Designing a nanobody against a Lactiplantibacillus helix-turn-helix protein

The target is a helix-turn-helix domain-containing protein from Lactiplantibacillus, possibly just one domain of it, and the binder is a 115-residue nanobody. However plausible they look, all structures and binding effects here are computed, not measured.

Target sequence: MGPMTDKHHPKISGDIWLFGIDIENRECYLKFQIKDGDIIFWISTHPAEYPLEYPFKNSLFWLASLEVLMMTKKVFYNEELDTTEEYSEVWKYELMQVKDIPDLIVRNHYWKDDRGELWLDFNDPNENFRRAFNAYRSRKEFMQPNDIKKLRGNLHLSQRVFSERLGISYAKASRIENNKRVQTLSQEISFRKAQQDCER

Starting nanobody: QVQLQESGGGLVQAGGSLRLSCAASGSISSFPIMTWYRQAPGKQREWVATMYYDGDTEYASSVEGRFTLSRDNAKNTVYLQMNSLKPEDTAVYYCNLLRMSRQYWGQGTQVTVSS

Predicted complex (target, then binder):
């Protein structure tokens, strides 16, 4: 399948490419676009409107499409191995399980050692969790942390006063806004009600 | 490489207690997210409880107030204390740790609660 115009969006510059791709035995599809000299792509589990082609199945290109080794290298101390060595930056699409959702597609960031093993960023080991939590919120159609922060800002409230007004413990509200956990549906409803009240 | 071994399952009468353990080889020092799942025969795997990397915990409504997560970083072990057990808690319990570069799953431990 060659390039095509994105039929789910208004016409934009560059062609959209749509293919089938398997991630951990789950059918997904890959969209990508060349825009202003850059390649932009997505992977999703959205239902396909038409049969998918799998041009990358069972090939080395398929593996390279899921994991991208960057030219960036850094030296890190690895507490688990008690070693200091050089690592290469890697980005990889993965299925992540968060609570009740087993199949969130996340583009995760890693450092690869000389043995080929992937490690989380030693200076920001929770970054991929934050990516997974954002994907969870997107699947649930929940406010992202930035949206919650903006809501609280529009109300001119501290985190403590905001949590008190919504009946959410301060610790939980702080963790949700700082993307250390995802909100429950009940908490999301409270955010939406506060947003509606603010907009009048 | 991290390997997980669940233990502590068994047969218990309703109302009883069990403590499940998930021991990891290697250090589980900073930053794991730990989750227990369970699967009864013929059913889909069900989320039970999560311990977040900062120690915060969250429980499924069916177990909240009865089950408690804890961990011992010195022993590389996470625990699920299960009190007031019900026949509906009968399942194979799986430990899942997200640590460093991988998700890790144990092989499961059987919990059977007789009425």
């Amino acid at each position: 399948m060659g390039p095509m115009t994105d039929k789910h969006h208004p016409k934009i510059s560059g062609d959209i490419w749509l293919f089938g791709i398997d991630i951990e035995n789950r059918e997904c599809y890959l969209k990508f676009q060349i825009k202003d000299g850059d390649i932009i792509f997505w992977i999703s589990t959205h239902p396909a409107e038409y049969p998918l082609e799998y041009p990358f199945k069972n090939s080395l290109f398929w593996l390279a499409s899921l994991e991208v080794l960057m030219m960036t290298k850094k030296v890190f101390y690895n507490e688990e191995l008690d070693t200091t060595e050089e690592y290469s930056e890697v980005w990889k699409y993965e299925l992540m399980q968060v609570k009740d959702i087993p199949d969130l597609i996340v583009r995760n960031h890693y450092w690869k050692d000389d043995r080929g093993e992937l490690w989380l960023d030693f200076n920001d080991p929770n970054e991929n969790f934050r990516r997974a939590f954002n994907a969870y919120r997107s699947r649930k159609e929940f406010m992202q942390p930035n949206d919650i922060k903006k809501l609280r800002g529009n109300l001119h409230l501290s985190q403590r006063v905001f949590s008190e007004r919504l009946g959410i413990s301060y610790a939980k509200a702080s963790r949700i806004e700082n993307n250390k956990r995802v909100q429950t549906l009940s908490q999301e409803i409270s955010f939406r009600k506060a947003q509606q009240d603010c907009e009048r | 490489q991290v390997q997980l071994q669940e233990s502590g399952g068994g047969l218990v009468q309703a109302g009883g207690s069990l403590r499940l353990s998930c021991a990891a080889s290697g250090s589980i020092s900073s930053f794991p997210i730990m989750t227990w799942y369970r699967q009864a025969p013929g059913k889909q795997r069900e989320w039970v409880a999560t311990m977040y990397y900062d120690g915060d915990t969250e429980y499924a409504s069916s177990v909240e107030g009865r089950f408690t997560l804890s961990r011992d970083n010195a022993k590389n072990t996470v625990y699920l204390q299960m009190n007031s057990l019900k026949p509906e808690d009968t399942a194979v319990y799986y430990c899942n740790l997200l640590r460093m570069s991988r998700q890790y799953w144990g092989q499961g431990t059987q919990v059977t609660v007789s009425s």

Numbering runs sequentially along each chain and follows no antibody scheme. Mutations always refer to the binder.

In the starting design, the binder's I33, Y52, Y53 and L98 gather around the target's helical F129 and F133. The CDR2 acids D54, D56 and E58 form salt bridges with a basic patch made of the target's R175, R181 and K99. Framework residues Y37, R45 and W47 meet the target loop bearing Q97 and K99. In CDR3, R99 pairs with the target's E80, while M100 and S101 lie against its W119. Each round mutates the running best, initially this design, and is compared with it.

Problem 1. What happens with F31H in CDR1 and Y52A in CDR2?

Solution. Predicted affinity is lower. H31 reaches the target's P125, where F31 only grazed N126 and F129, but A52 gives up the tyrosine's contacts with the target's F133 and R181. The nanobody also settles differently. Losing the tyrosine ring is a plausible cause, though the mutations are not separated.

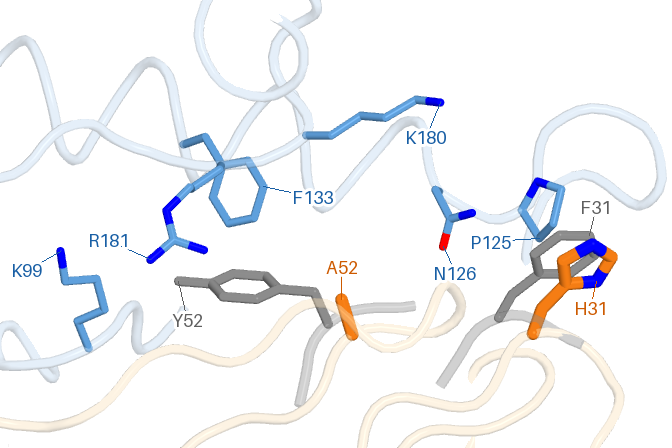
Y52A and F31H are shown near the target's P125, F133 and R181, with old side chains gray, new ones orange and target residues blue. Only one of the repeated predictions is pictured each time, with dashes for its possible hydrogen bonds; only those that persist from model to model count as bonds in the text.

Problem 2. How do E58Y in CDR2 and M100I in CDR3 fare?

Solution. The pair has lower predicted affinity. Like the methionine, I100 rests on the target's W119. Y58 still touches the target's K99 and hydrogen-bonds to the V182 backbone, but being neutral it cannot keep the salt bridges to K99 and R181. That loss may outweigh the new bond.

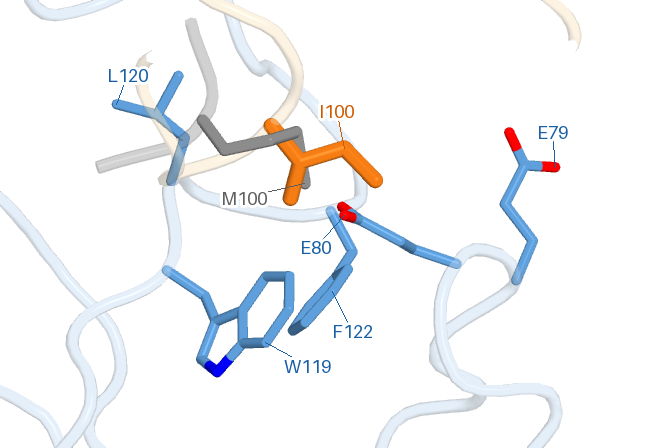
M100I is shown beside the target's W119, L120 and F122.

Problem 3. What follows from M100L and S101V, both in CDR3?

Solution. Predicted affinity is much lower. Both original residues lie against the target's W119, but the variant cannot be placed reliably. Branched side chains might fit this loop poorly, though there are no dependable contacts to test that idea.

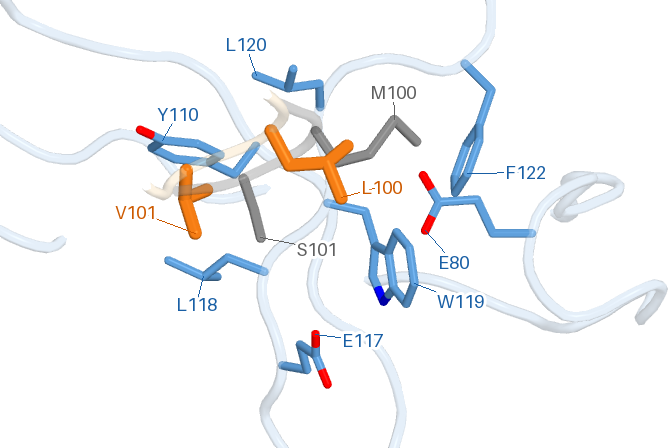
M100L and S101V are shown near the target's Y110, W119 and L120.

Problem 4. What is the effect of Y52R in CDR2 with L98E in CDR3?

Solution. Together they give lower predicted affinity. R52 keeps contact with the target's F133 but not R181, and E98 only brushes F129, which the leucine leaned on. A positive charge near R181 and a negative one beside a phenyl ring could each be costly.

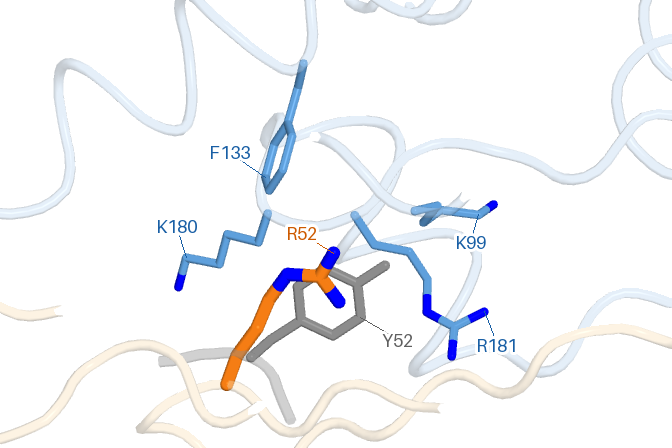
Y52R is shown with the target's F133, K180 and R181.

Problem 5. What do D56K in CDR2 and S101G in CDR3 do?

Solution. Predicted affinity ends up far lower, and the binding arrangement becomes uncertain. D56 pairs with the target's R175 and R181, which would probably repel a lysine. Glycine also removes the side chain that meets the target's W119, so both mutations could contribute.

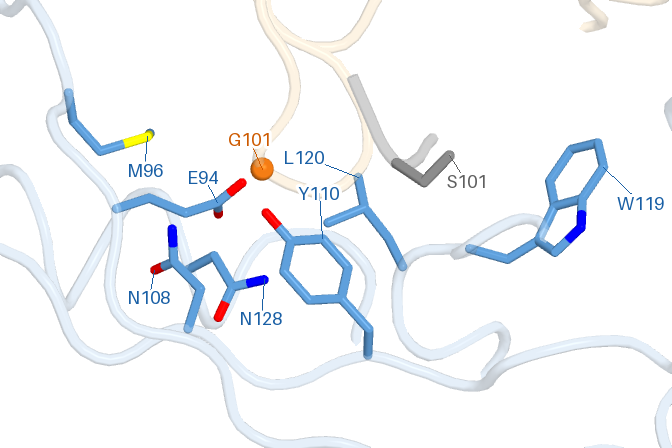
S101G is shown near the target's Y110 and W119, with the variant laid onto the earlier design's pose.

Problem 6. What comes of Y52V alone?

Solution. This mutation leaves predicted affinity much lower, with no trustworthy model of the complex. Y52 spans the target's F133 and R181, and an aromatic ring suits both a phenyl group and arginine's flat end. Valine probably cannot fill that role. Size alone is an incomplete explanation, since the alanine variant in round 1 suffered less.

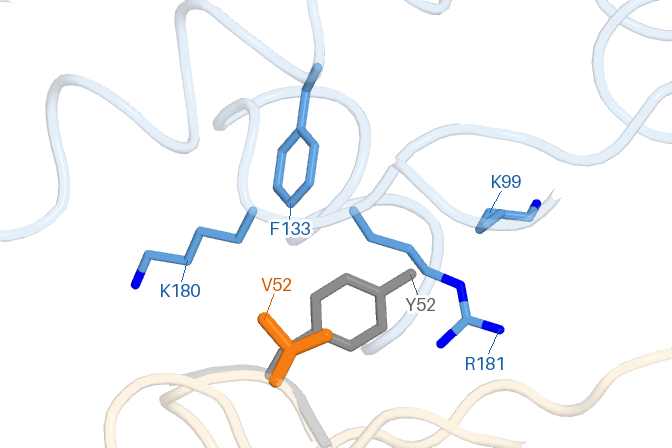
Y52V is shown with the target's F133 and R181.

Problem 7. How does CDR2 respond to D54N and D56E?

Solution. Predicted affinity is far lower. D54 pairs with the target's R175, and D56 with R175 and R181, whereas the variant finds no convincing placement. One mutation removes a charge and the other extends one, so the site may be sensitive to charge, reach or both.

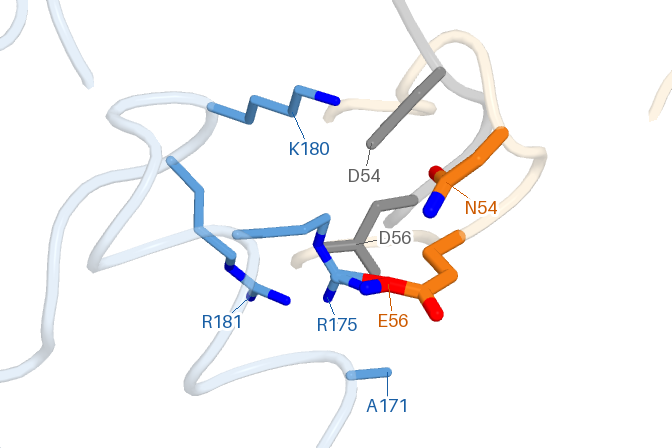
D54N and D56E are shown near the target's R175 and R181.

Problem 8. What does E58D do in CDR2?

Solution. Predicted affinity is higher, and E58D joins the running best. The shorter acid keeps its salt bridges to the target's K99 and R181. The binder's D56 gains one to K172, although its R45 loses a hydrogen bond to Q97. Aspartate may let CDR2 settle more snugly into the basic patch.

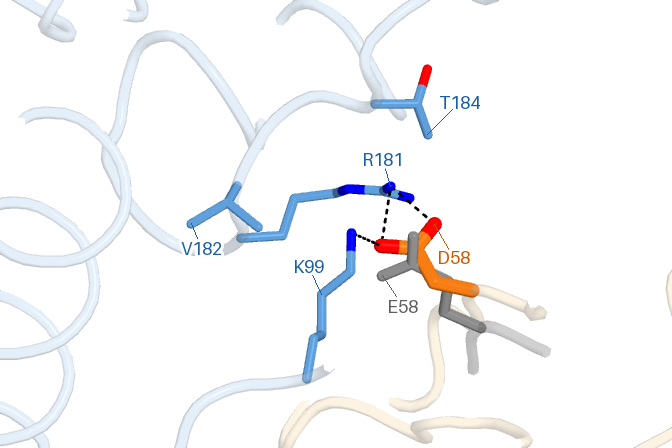
E58D is shown with the target's K99 and R181.

Problem 9. What results from Y52H in CDR2 and R102G in CDR3?

Solution. The variant's predicted affinity is much lower. H52 touches the target's R181 but no longer F133. Glycine removes the salt bridge that R102 makes with the target's E117 in the running best. The binder's D56 also loses K172, and its S101 loses M96 and N108, so the damage appears to span both loops.

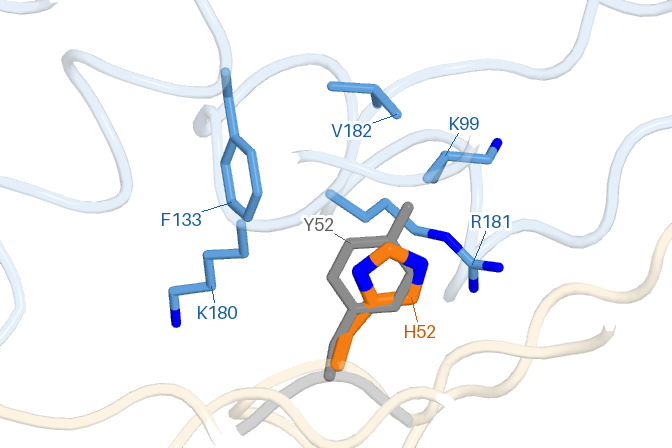
Y52H is shown with the target's F133 and R181.

Problem 10. How does F31I fare in CDR1?

Solution. It has lower predicted affinity. F31 rests against the target's N126 in the running best, while I31 makes no lasting contact. So small a change at the interface does not fully explain the result.

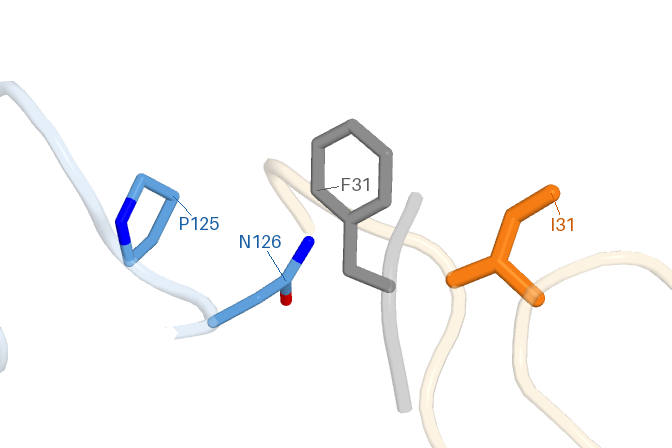
F31I is shown near the target's P125 and N126.

Problem 11. What happens when I33L in CDR1 accompanies M100S in CDR3?

Solution. Predicted affinity comes out higher, and both mutations are carried forward. L33 keeps the hydrophobic contacts with the target's F129 and F133. M100 lies against the target's W119 and L120 and bonds to Y110 through a backbone group, whereas S100 rests on Y110 and hydrogen-bonds to it and N128. The binder's S101 trades M96 and N108 for a hydrogen bond to E94. Small hydroxyl side chains seem to suit this polar surface, but L33 may share the credit.

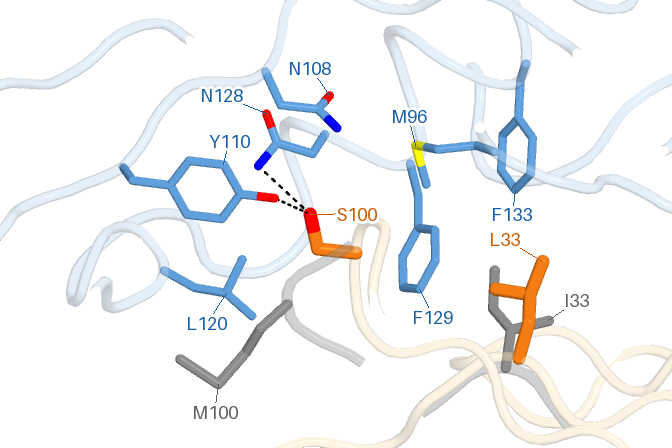
M100S and I33L are shown with the target's Y110, N128, F129 and F133.

Problem 12. What is the effect of L98F in CDR3?

Solution. The result is lower predicted affinity. Phenylalanine keeps the contact with the target's F129 and adds M96 and Q97, but the binder's S100 loses its hydrogen bond to N128. The bulky ring may nudge CDR3 out of position.

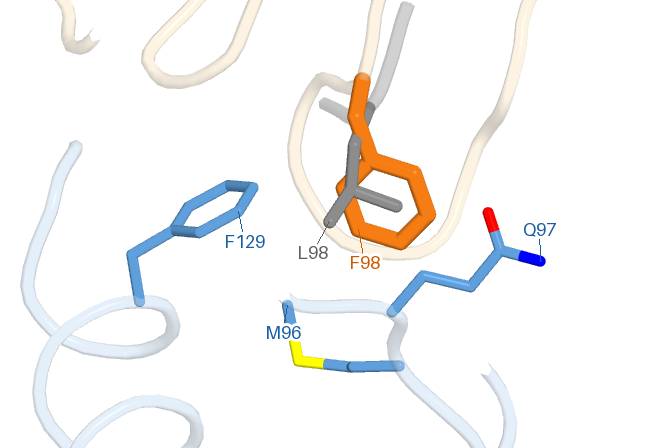
L98F is shown with the target's M96, Q97 and F129.

Problem 13. What does P32Y do in CDR1?

Solution. Predicted affinity is essentially unchanged, and the mutation is not kept. Proline only skims the target's F129, while tyrosine lies against both N126 and F129. The contacts do not explain why this brings no gain.

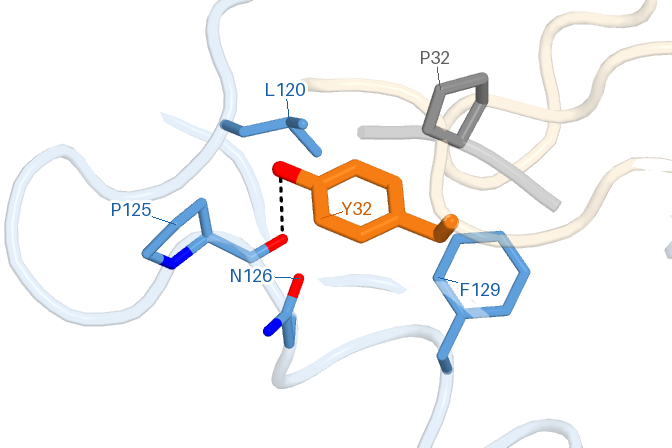
P32Y is shown with the target's N126 and F129.

Problem 14. What follows from F31N in CDR1?

Solution. Predicted affinity holds about level, so the running best stands. In this design, phenylalanine and asparagine alike only brush the target's N126 and F129. The ring appears dispensable at this edge of the interface.

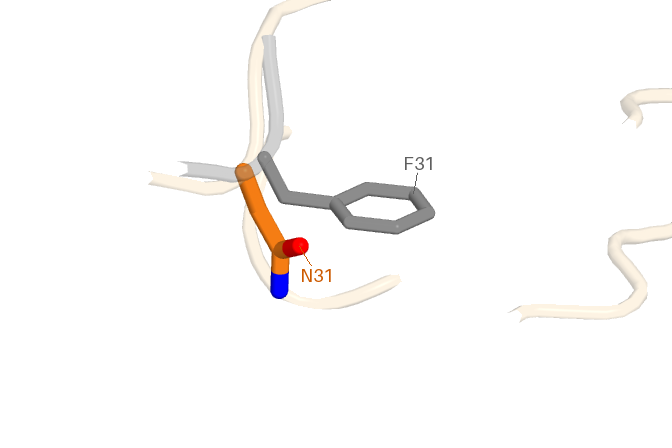
F31N is shown, with no target residue near enough to be drawn.

Problem 15. How do T57S in CDR2 and S101T in CDR3 fare?

Solution. They yield lower predicted affinity. S57 loses the threonine's backbone hydrogen bond to the target's R181. T101 touches the target's Y110 but gives up the serine's hydrogen bonds to E94 and Y110, and the binder's S100 loses N128. Both mutations keep a hydroxyl, which suggests that exact shape matters at one or both positions.

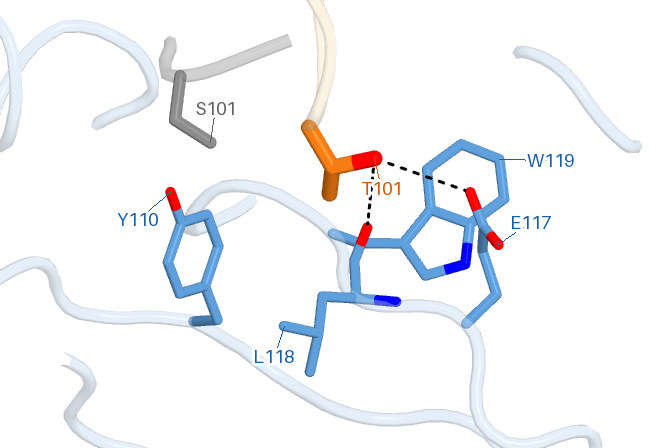
S101T is shown near the target's Y110 and W119, with the old binder laid onto the new pose.

Problem 16. What comes of S29G in CDR1 with S101G in CDR3?

Solution. Predicted affinity is lower. Position 29 loses only a glancing contact with the target's E80. G101 has no hydroxyl to bond with the target's E94 and Y110, and the binder's S100 also loses its bond to Y110. These CDR3 losses look the likelier cause, although added flexibility in either loop could matter.

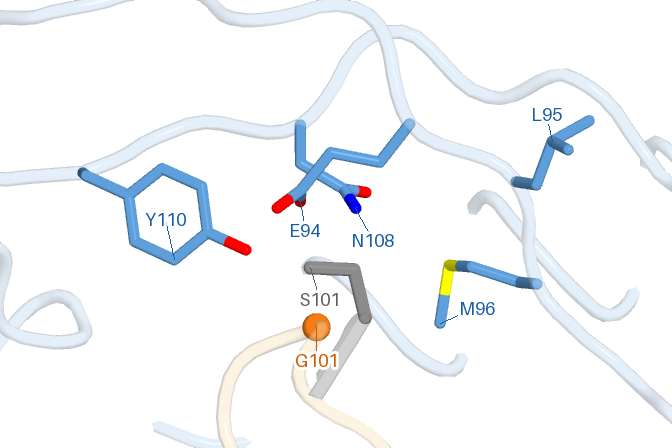
S101G is shown with the target's E94, M96, N108 and Y110.

Problem 17. What do F31N in CDR1 and L98Q in CDR3 do together?

Solution. Predicted affinity is higher, and both enter the running best. N31 remains peripheral. Q98 exchanges the leucine's contact with the target's F129 for a hydrogen bond to the Q97 backbone, and the binder's Q103 now bonds to Q97 too. Since F31N alone was neutral in round 14, L98Q probably supplies the gain. Its amide can donate a hydrogen bond, which leucine, phenylalanine and charged glutamate side chains cannot.

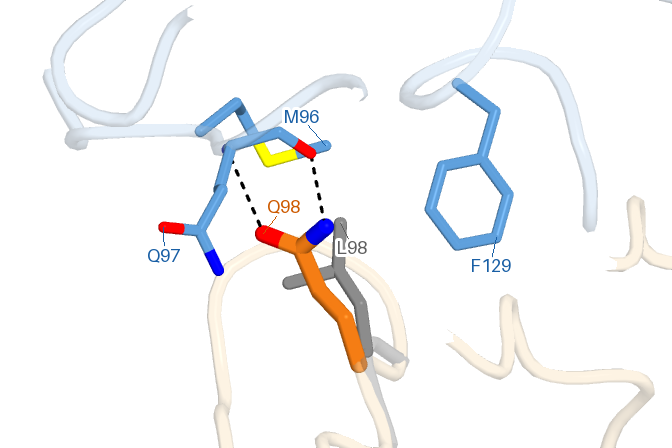
L98Q is shown with the target's M96, Q97 and F129.

Problem 18. What happens with N31L in CDR1 and Y53P in CDR2?

Solution. Predicted affinity stays about the same, and neither mutation is kept. L31 sits as loosely as N31. P53 retains the target's F129 but drops the tyrosine's contacts with N126 and F133, and the binder's L33 also loses F133. Why these losses cost so little is unclear.

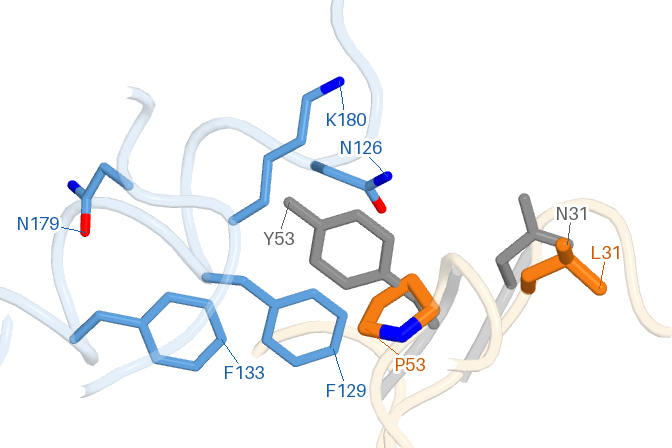
Y53P and N31L are shown near the target's N126, F129 and F133.

The best design overall comes from round 17 and carries F31N, I33L, E58D, L98Q and M100S. Its interface is confidently modelled, and its predicted affinity is far higher than the starting design's.

Final nanobody: QVQLQESGGGLVQAGGSLRLSCAASGSISSNPLMTWYRQAPGKQREWVATMYYDGDTDYASSVEGRFTLSRDNAKNTVYLQMNSLKPEDTAVYYCNLQRSSRQYWGQGTQVTVSS

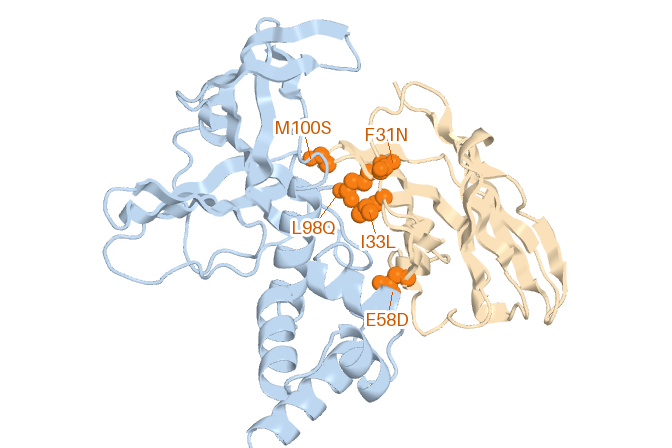
The whole final complex is shown, with the target pale blue, the binder pale orange and side chains that differ from the start as orange spheres.

Against this target, the predictions favor short acids at binder positions 54, 56 and 58, facing the target's K99, K172, R175 and R181. They favor tyrosine at 52, spanning the target's F133 and R181, with a hydrophobic residue such as leucine at 33 against F129 and F133. The binder's T57 adds a backbone bond to R181, and its framework Y37 and W47 hold the target's Q97 to D100 loop.

In CDR3, the predictions favor neutral hydrogen-bonding side chains: glutamine at 98, alongside Q103, for the target's Q97, and serines at 100 and 101 for its Y110, N128 and E94. Binder positions 31, 32 and 53 appear more tolerant, though isoleucine at 31 is disfavored.

The predictions argue against replacing the binder's Y52 or putting phenylalanine at 98. On the weaker evidence of paired mutations, they also argue against neutralizing or reversing the CDR2 acids, and against glycine or branched side chains at 101.